Designing a minibinder against a surface-adhesin protein E-like domain

The site on this target, a surface-adhesin protein E-like domain-containing protein from a Betaproteobacteria bacterium, is mostly strands and loops, with greasy side chains scattered among polar and charged ones. A binder has to cover nonpolar surface while replacing the hydrogen bonds that polar groups give up to meet it. Nothing here is measured: all structures and effects on binding are model predictions.

Target sequence: MKRLIPAVLLLAALNAHADFVRYHEDDEMVSYLDAASITRAGSEARMWTIDDYRQTQTDIPNKPYRSVKSYWIFDCVKRLSDVMTALYYIEGMARGESIHAGTVELRQWDPVTPGTVGELAFKAACAKPAAARPAGAKSAGPPRGAQ

Starting binder, 94 residues: DEALAEAIRKKLRRAWGPHPVTDADVAAVLRALREGPEDAQRLTSADGRPLVVRPTIRPDGGSARPSRLIYDPDDPSRRAVFGADPQHFLLPAR

A model of the two together, with the target as the first chain:
């Protein structure tokens, strides 16, 4: 038996403790962030989010998905954003195994446009760490949608 | 169909600048977009230049949308991004 089981169990325990807080909702989706995942280094911030779609998305051929878990990087000084990794799930709220994954090898910084959903995420990630910590798990985490 | 081909041509002209974009190039790109490979594909343009088509992710107003990146590996500053959905290859702004 391989001696790597303890590391896998540790990673699973970390995922079981993540608390996602809703920060946006519209007719298309509900968006959540993991404030405990926010890391800051100089002008950069990084954060996990979930987009939980109300309808199945079909913009990947033959890979329908309901939710996307994304790892963002922000430049808090220049007001730029980029996605580093995204995982796509058939089920809502990033449940189960991902059916598709992408990692961005070339940074593709985009400006954070005022009035967008991206600005809400940017503000949360770039807030001071004490202010960005979860004030408590709202609603005990994201709801389990139609599965 | 003819409108989609023209939109692809326009986008490639912007990405490739001084290089001509032929009907064969547009057809090859459209075929690569429709096939939707999970791995990178290598194409050859009509004038013999390599092109790479690969999956990527584009931020779109705070959402990570699946996309396809098309670029010239000999000049990566020349590139274009398309949507992954066969019916909506041109990503709308959010």
């Amino acid at each position: 038996m391989k001696r790597l089981i303890p590391a896998v169990l540790l990673l699973a325990a970390l995922n079981a403790h993540a608390d996602f807080v809703r920060y946006h909702e519209d007719d298309e989706m509900v968006s959540y962030l993991d404030a405990a995942s926010i890391t800051r280094a100089g002008s950069e911030a990084r954060m996990w989010t979930i987009d939980d779609y109300r309808q199945t998305q079909t913009d990947i051929p033959n890979k329908p998905y309901r939710s996307v878990k994304s790892y963002w990087i922000f430049d808090c000084v220049k007001r730029l954003s980029d996605v580093m990794t995204a995982l796509y799930y058939i089920e809502g709220m990033a449940r189960g195994e991902s059916i598709h994954a992408g990692t961005v090898e070339l940074r593709q910084w985009d400006p954070v446009t005022p009035g967008t959903v991206g600005e809400l995420a940017f503000k949360a990630a770039c807030a001071k760490p004490a202010a960005a910590r979860p004030a408590g798990a709202k609603s005990a985490g994201p709801p389990r949608g139609a599965q | 169909d003819e409108a989609l081909a023209e939109a692809i041509r326009k986008k490639l002209r912007r990405a490739w600048g001084p290089h001509p974009v032929t009907d064969a190039d547009v057809a090859a790109v459209l075929r690569a977009l429709r096939e939707g490979p999970e791995d990178a594909q290598r194409l050859t343009s009509a004038d013999g230049r390599p092109l790479v088509v690969r999956p990527t992710i584009r931020p779109d107003g705070g959402s990570a949308r699946p996309s396809r990146l098309i670029y010239d590996p000999d000049d990566p500053s020349r590139r274009a991004v398309f949507g992954a959905d066969p019916q909506h290859f041109l990503l709308p702004a959010r």

Every change is made to the binder, and each trial is compared with the parent sequence, the best design so far. The starting binder has no reliable docked position.

Trial 1. What predicted consequence does I57→L + A64→Q have for binding?

Result: Predicted binding becomes weaker. The changes reshape a greasy side chain in the binder's second strand and add an amide in its third. Neither design docks convincingly, so there are no contacts to explain the decline. The parent sequence stays.

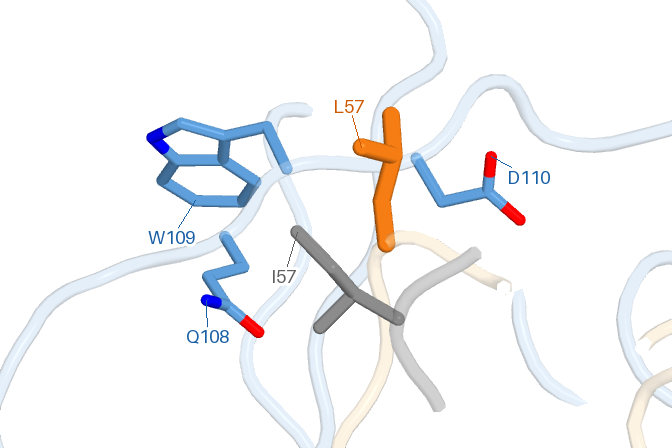
I57→L near target Q108, W109 and D110, with the old side chain gray, the new one orange and target residues blue. Here and below, any dashes link polar atoms that lie close in one sampled model; a bond that most other predictions lack is treated as absent in the text.

Trial 2. Is P59→R + R68→Y predicted to impair binding?

Result: No, it improves predicted binding, and both changes are kept. A defined pose appears. R59, in the second strand, lies against target W72, V83 and D110, hydrogen-bonds to S81 and its backbone, and forms a salt bridge with D110. Arginine's long stem and charged tip suit such a mixed patch. Y68, in the third strand, rests on target I60 and H100. Either change or both could account for the gain.

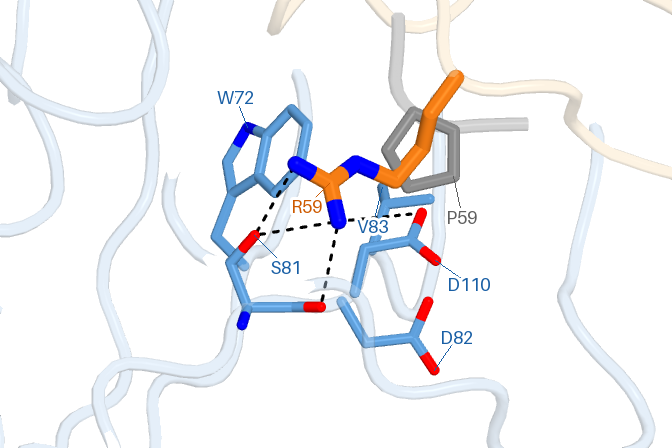
P59→R with target W72, S81, D82, V83 and D110.

Trial 3. Would R58→V + G62→F + P66→K be expected to raise or lower binding?

Result: Lower it, most likely by a lot, and the variant is dropped. In the parent sequence, second-strand R58 has no lasting contact, loop residue G62 grazes target D51, W72, V117 and G118, and third-strand P66 nestles against target D59, I60, Y65 and Y88. The variant loses that pose. Crowding at 62 or lost packing at 66 is plausible, but the effects cannot be separated.

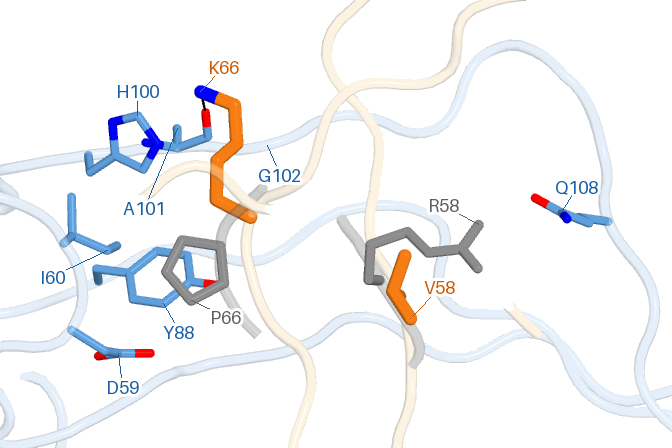
P66→K and R58→V with target D59, I60, Y88 and H100 among the residues drawn.

Trial 4. Is the I57→L + A64→Q + L69→E variant worth pursuing?

Result: Yes, it is predicted to bind far better and becomes the parent sequence. L57 keeps isoleucine's packing on target V83, T85, A86 and V104, though not on G102 and T103. Q64 retains alanine's backbone hydrogen bond to target Y88, adds hydrogen bonds to D51 and S70, and packs against S70 and V83. Its amide seems well matched to these polar partners. Third-strand L69 only brushed target E105, and E69 now puts a like charge nearby, which offers no obvious benefit.

Elsewhere, binder E38, P55 and R79 gain contacts with target K63, T103 and L106 respectively, while R59 stops packing on D110 and Y68 leaves I60. Two of these changes fared worse in trial 1, so their value may depend on R59, Y68 or E69.

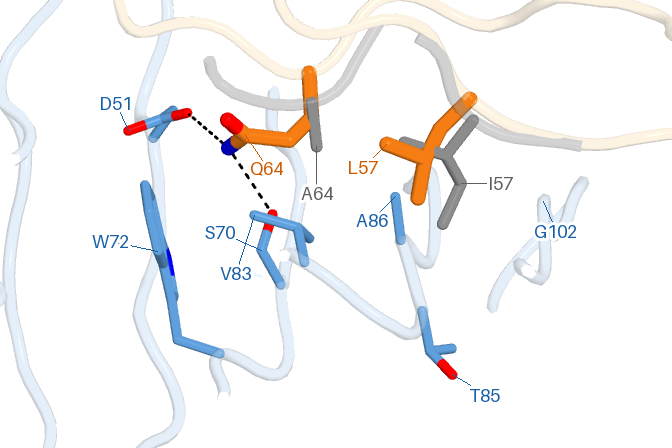
I57→L and A64→Q with target D51, S70, W72, V83, T85, A86 and G102.

Trial 5. After R59→F + P76→A, does predicted binding go down?

Result: Yes, steeply, so the parent sequence stays. No dependable pose remains. Phenylalanine could cover target W72 and V83, but its ring cannot replace arginine's bonds to S81 and D110. That is the likelier cause, since loop residue P76 only skimmed target L106, although neither change is tested alone.

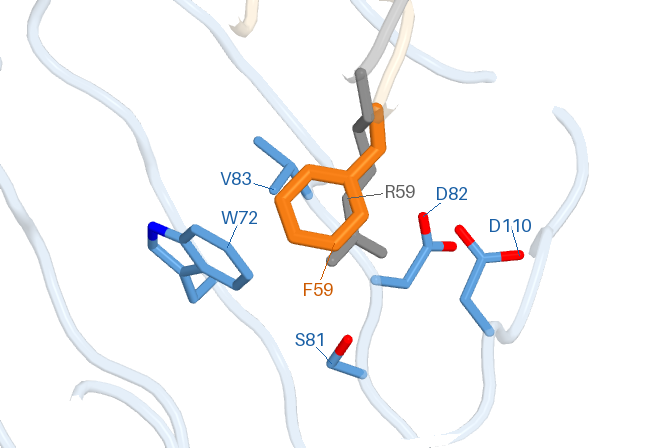
R59→F overlaid on the parent pose, with target W72, S81, D82, V83 and D110.

Trial 6. Is P66→N neutral for predicted binding?

Result: No, it is strongly detrimental in the model and is discarded. Proline's packing on target D59, I60, Y65 and Y88 disappears, and the binder docks differently, with N66 making no consistent contact. This largely aromatic and greasy niche probably favors proline's compact ring, which also restrains the binder's backbone.

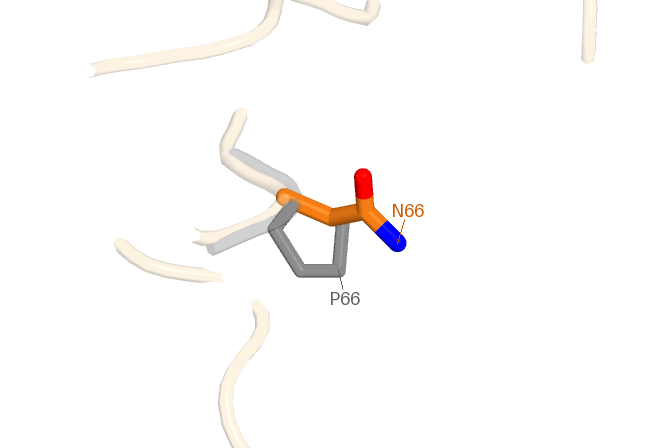
P66→N, with no target residue close enough to draw.

Trial 7. What does L57→R + A84→K do to predicted binding?

Result: It becomes much weaker, and neither change is kept. L57 sat against target V83, T85, A86 and V104, while loop residue A84 lightly touched D59 and P61. The variant has no convincing pose. A charge on leucine's mostly nonpolar patch is a likely problem, though the lysine may contribute.

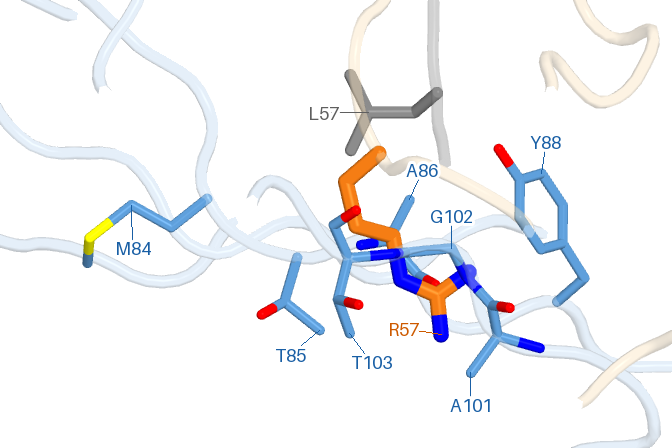
L57→R overlaid on the parent pose, with nearby target residues including T85, A86 and Y88.

Trial 8. Does R65→M + Y68→S impair binding in the model?

Result: Yes, severely, and the parent sequence stands. Third-strand R65 formed salt bridges with target E28 and D59, a hydrogen bond to Q57 and a backbone bond to Y88, whereas Y68 had only a glancing contact with H100. Docking becomes unreliable. Methionine cannot pair with the acids, which may explain the loss, but serine's share is unknown.

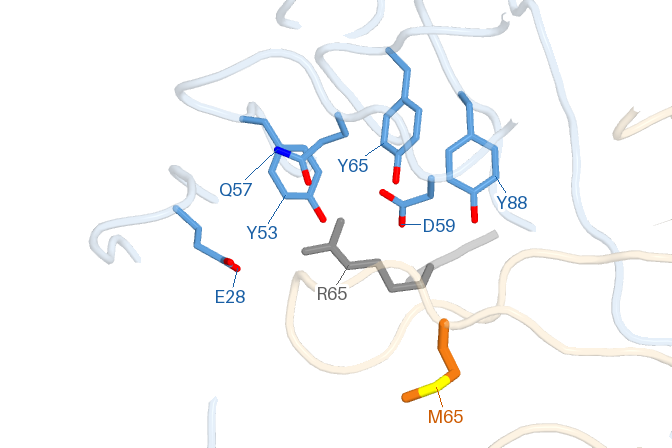
R65→M overlaid on the parent pose, with target E28, Y53, Q57, D59, Y65 and Y88.

Trial 9. Should T56→Q + Y71→E + R79→M be expected to raise or lower binding?

Result: Lower it, probably sharply, so the set is rejected. Second-strand T56 hydrogen-bonded to the backbone of target T103, third-strand Y71 grazed E105, and loop residue R79 paired with E105 and leaned on L106. No clear pose survives. Removing a positive charge and adding a negative one near E105 looks unfavorable, though the change at 56 could matter too.

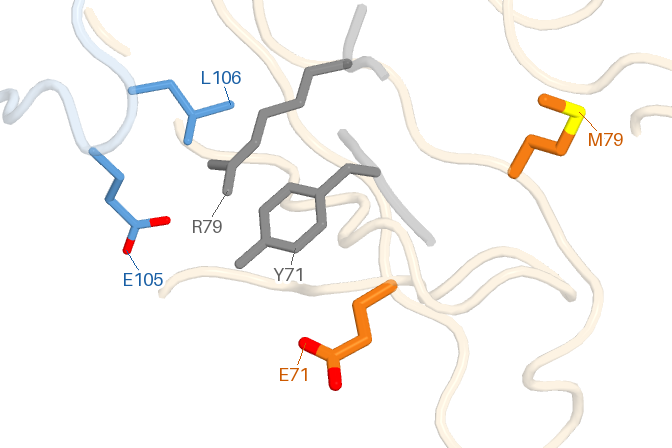
R79→M and Y71→E overlaid on the parent pose, with target E105 and L106.

Trial 10. Is the G36→N + P76→L variant worth pursuing?

Result: No, it is predicted to bind far worse, with no settled pose. Both positions lie in binder loops, where G36 made a backbone hydrogen bond to target K63 and P76 brushed L106. These modest contacts hardly explain the loss. Replacing glycine and proline may disturb the loops' shapes.

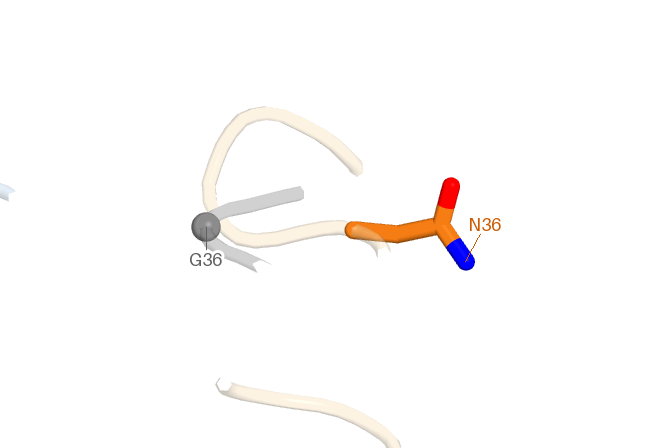
G36→N overlaid on the parent pose, with no target residue close enough to draw.

Trial 11. With P66→V, does predicted binding fall?

Result: Yes, greatly, and proline stays. Valine is nonpolar and similar in size, yet the pose that placed P66 against target D59, I60, Y65 and Y88 is no longer supported. Together with trial 6, this suggests that the position needs proline's shape or backbone restraint, beyond mere greasiness.

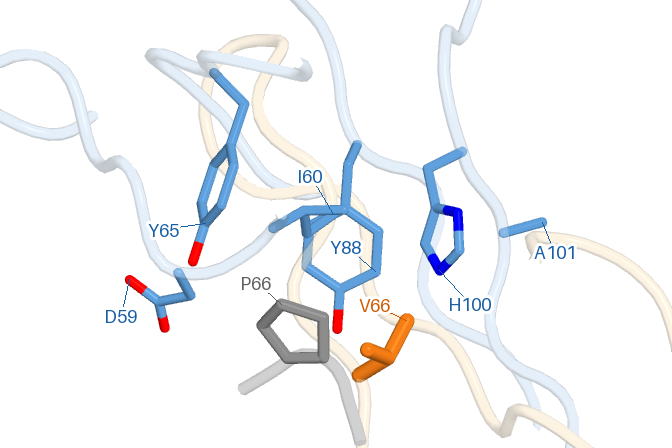
P66→V overlaid on the parent pose, with target D59, I60, Y65, Y88, H100 and A101.

Trial 12. Is P92→A a neutral change as far as predicted binding goes?

Result: No, it is computed to be beneficial and joins the parent sequence. Position 92, in the binder's third helix, has no stable target contact before or after. Binder P86 gains packing on target P61, while G36 loses its bond to K63. The benefit appears indirect, perhaps because alanine suits a helix better.

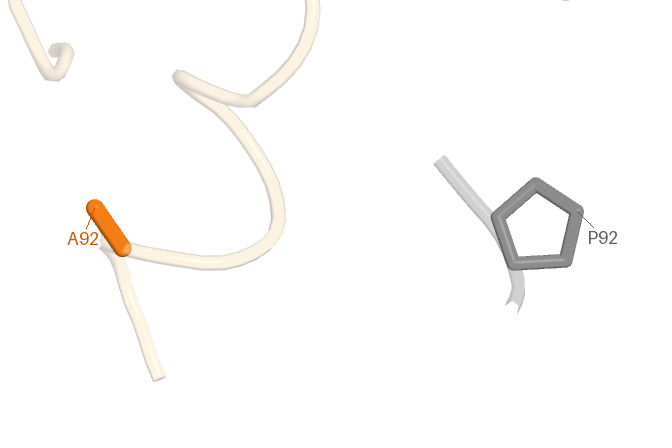
P92→A, with no target residue close enough to draw.

Trial 13. What is the predicted consequence of P55→Y + R59→Q + A84→Y?

Result: Predicted binding becomes much weaker, and the variant is set aside. The binder adopts another pose. Second-strand P55 had a backbone bond with target T103 and A84 packed on I60, but neither tyrosine holds a contact. Q59 merely skims target A101 and T103, giving up arginine's network around S81 and D110. Added bulk and lost charge could both contribute.

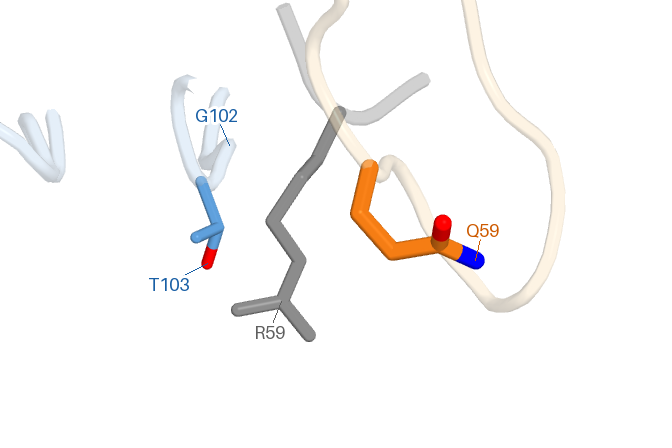
R59→Q with target G102 and T103.

Trial 14. Is P55→Q predicted to impair binding?

Result: Yes, badly, so it is not kept. The pose shifts, and Q55 only grazes target V104, losing the backbone bond with T103. Neighboring binder R54 trades its hydrogen bonds to T103 and salt bridge with E105 for packing on V104. Glutamine has the backbone atoms to make proline's bond, so proline probably serves to hold this stretch in position.

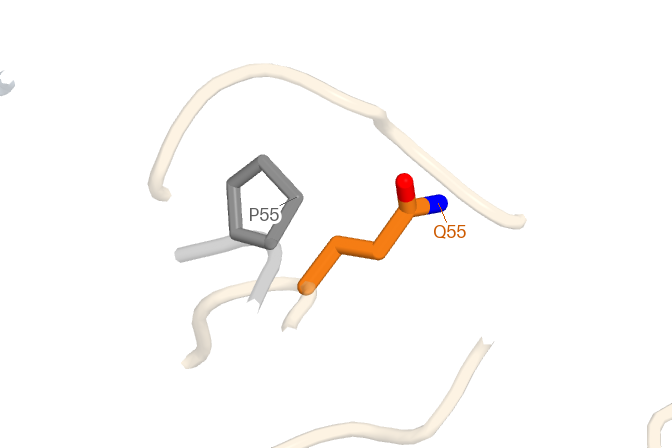
P55→Q, with no target residue close enough to draw.

Trial 15. Would R54→K + R59→K be expected to raise or lower binding?

Result: Lower it, most likely, and both arginines stay. K54, in the second strand, keeps the hydrogen bonds to target T103 and packing on E105 but loses the salt bridge. K59 pairs with target D82 and D110, packs on V83 and bonds to the Q108 backbone, but leaves W72 and S81. Smaller contacts come and go elsewhere. Charge alone seems insufficient at one or both positions, where arginine's broad, flat tip may fit better.

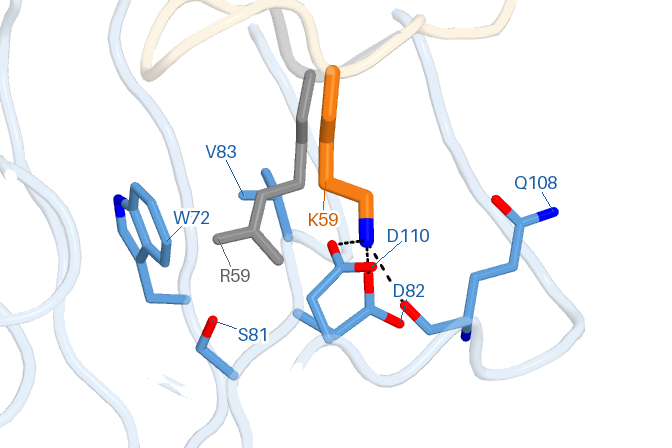
R59→K with target W72, S81, D82, V83, Q108 and D110.

The best design comes from trial 12 and carries I57→L + P59→R + A64→Q + R68→Y + L69→E + P92→A. It has a confidently modelled interface and is predicted to bind far better than the start.

Final binder: DEALAEAIRKKLRRAWGPHPVTDADVAAVLRALREGPEDAQRLTSADGRPLVVRPTLRRDGGSQRPSYEIYDPDDPSRRAVFGADPQHFLLAAR

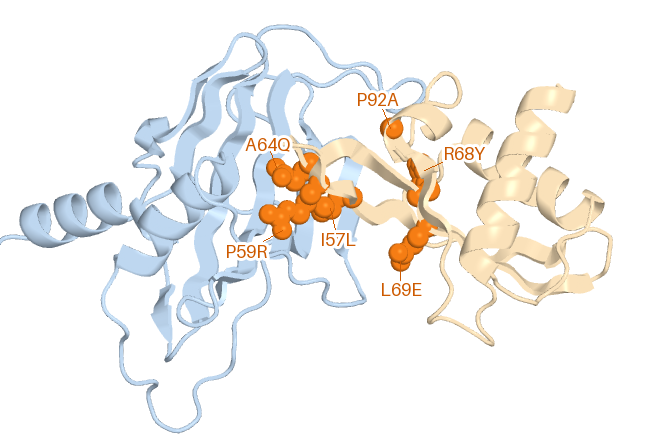
The final complex, with the target pale blue, the binder pale orange and side chains that differ from the start as orange spheres.

The predictions favor an interface carried by the binder's second and third strands. The clearest preferences, each tested by single changes, are proline at 55, beside target T103, and proline at 66, against target I60, Y65 and Y88. Evidence from combined changes supports a nonpolar side chain at 57 for the target's V83 and V104 patch, and glutamine at 64 for D51 and S70. It also supports arginine at 59 for target W72, S81 and D110, at 65 for D59, and at 54 and 79 for E105.

The models argue against replacing either interface proline, putting a charge at 57, or exchanging these arginines for neutral residues. Even lysine, tried at 54 and 59 together, falls short.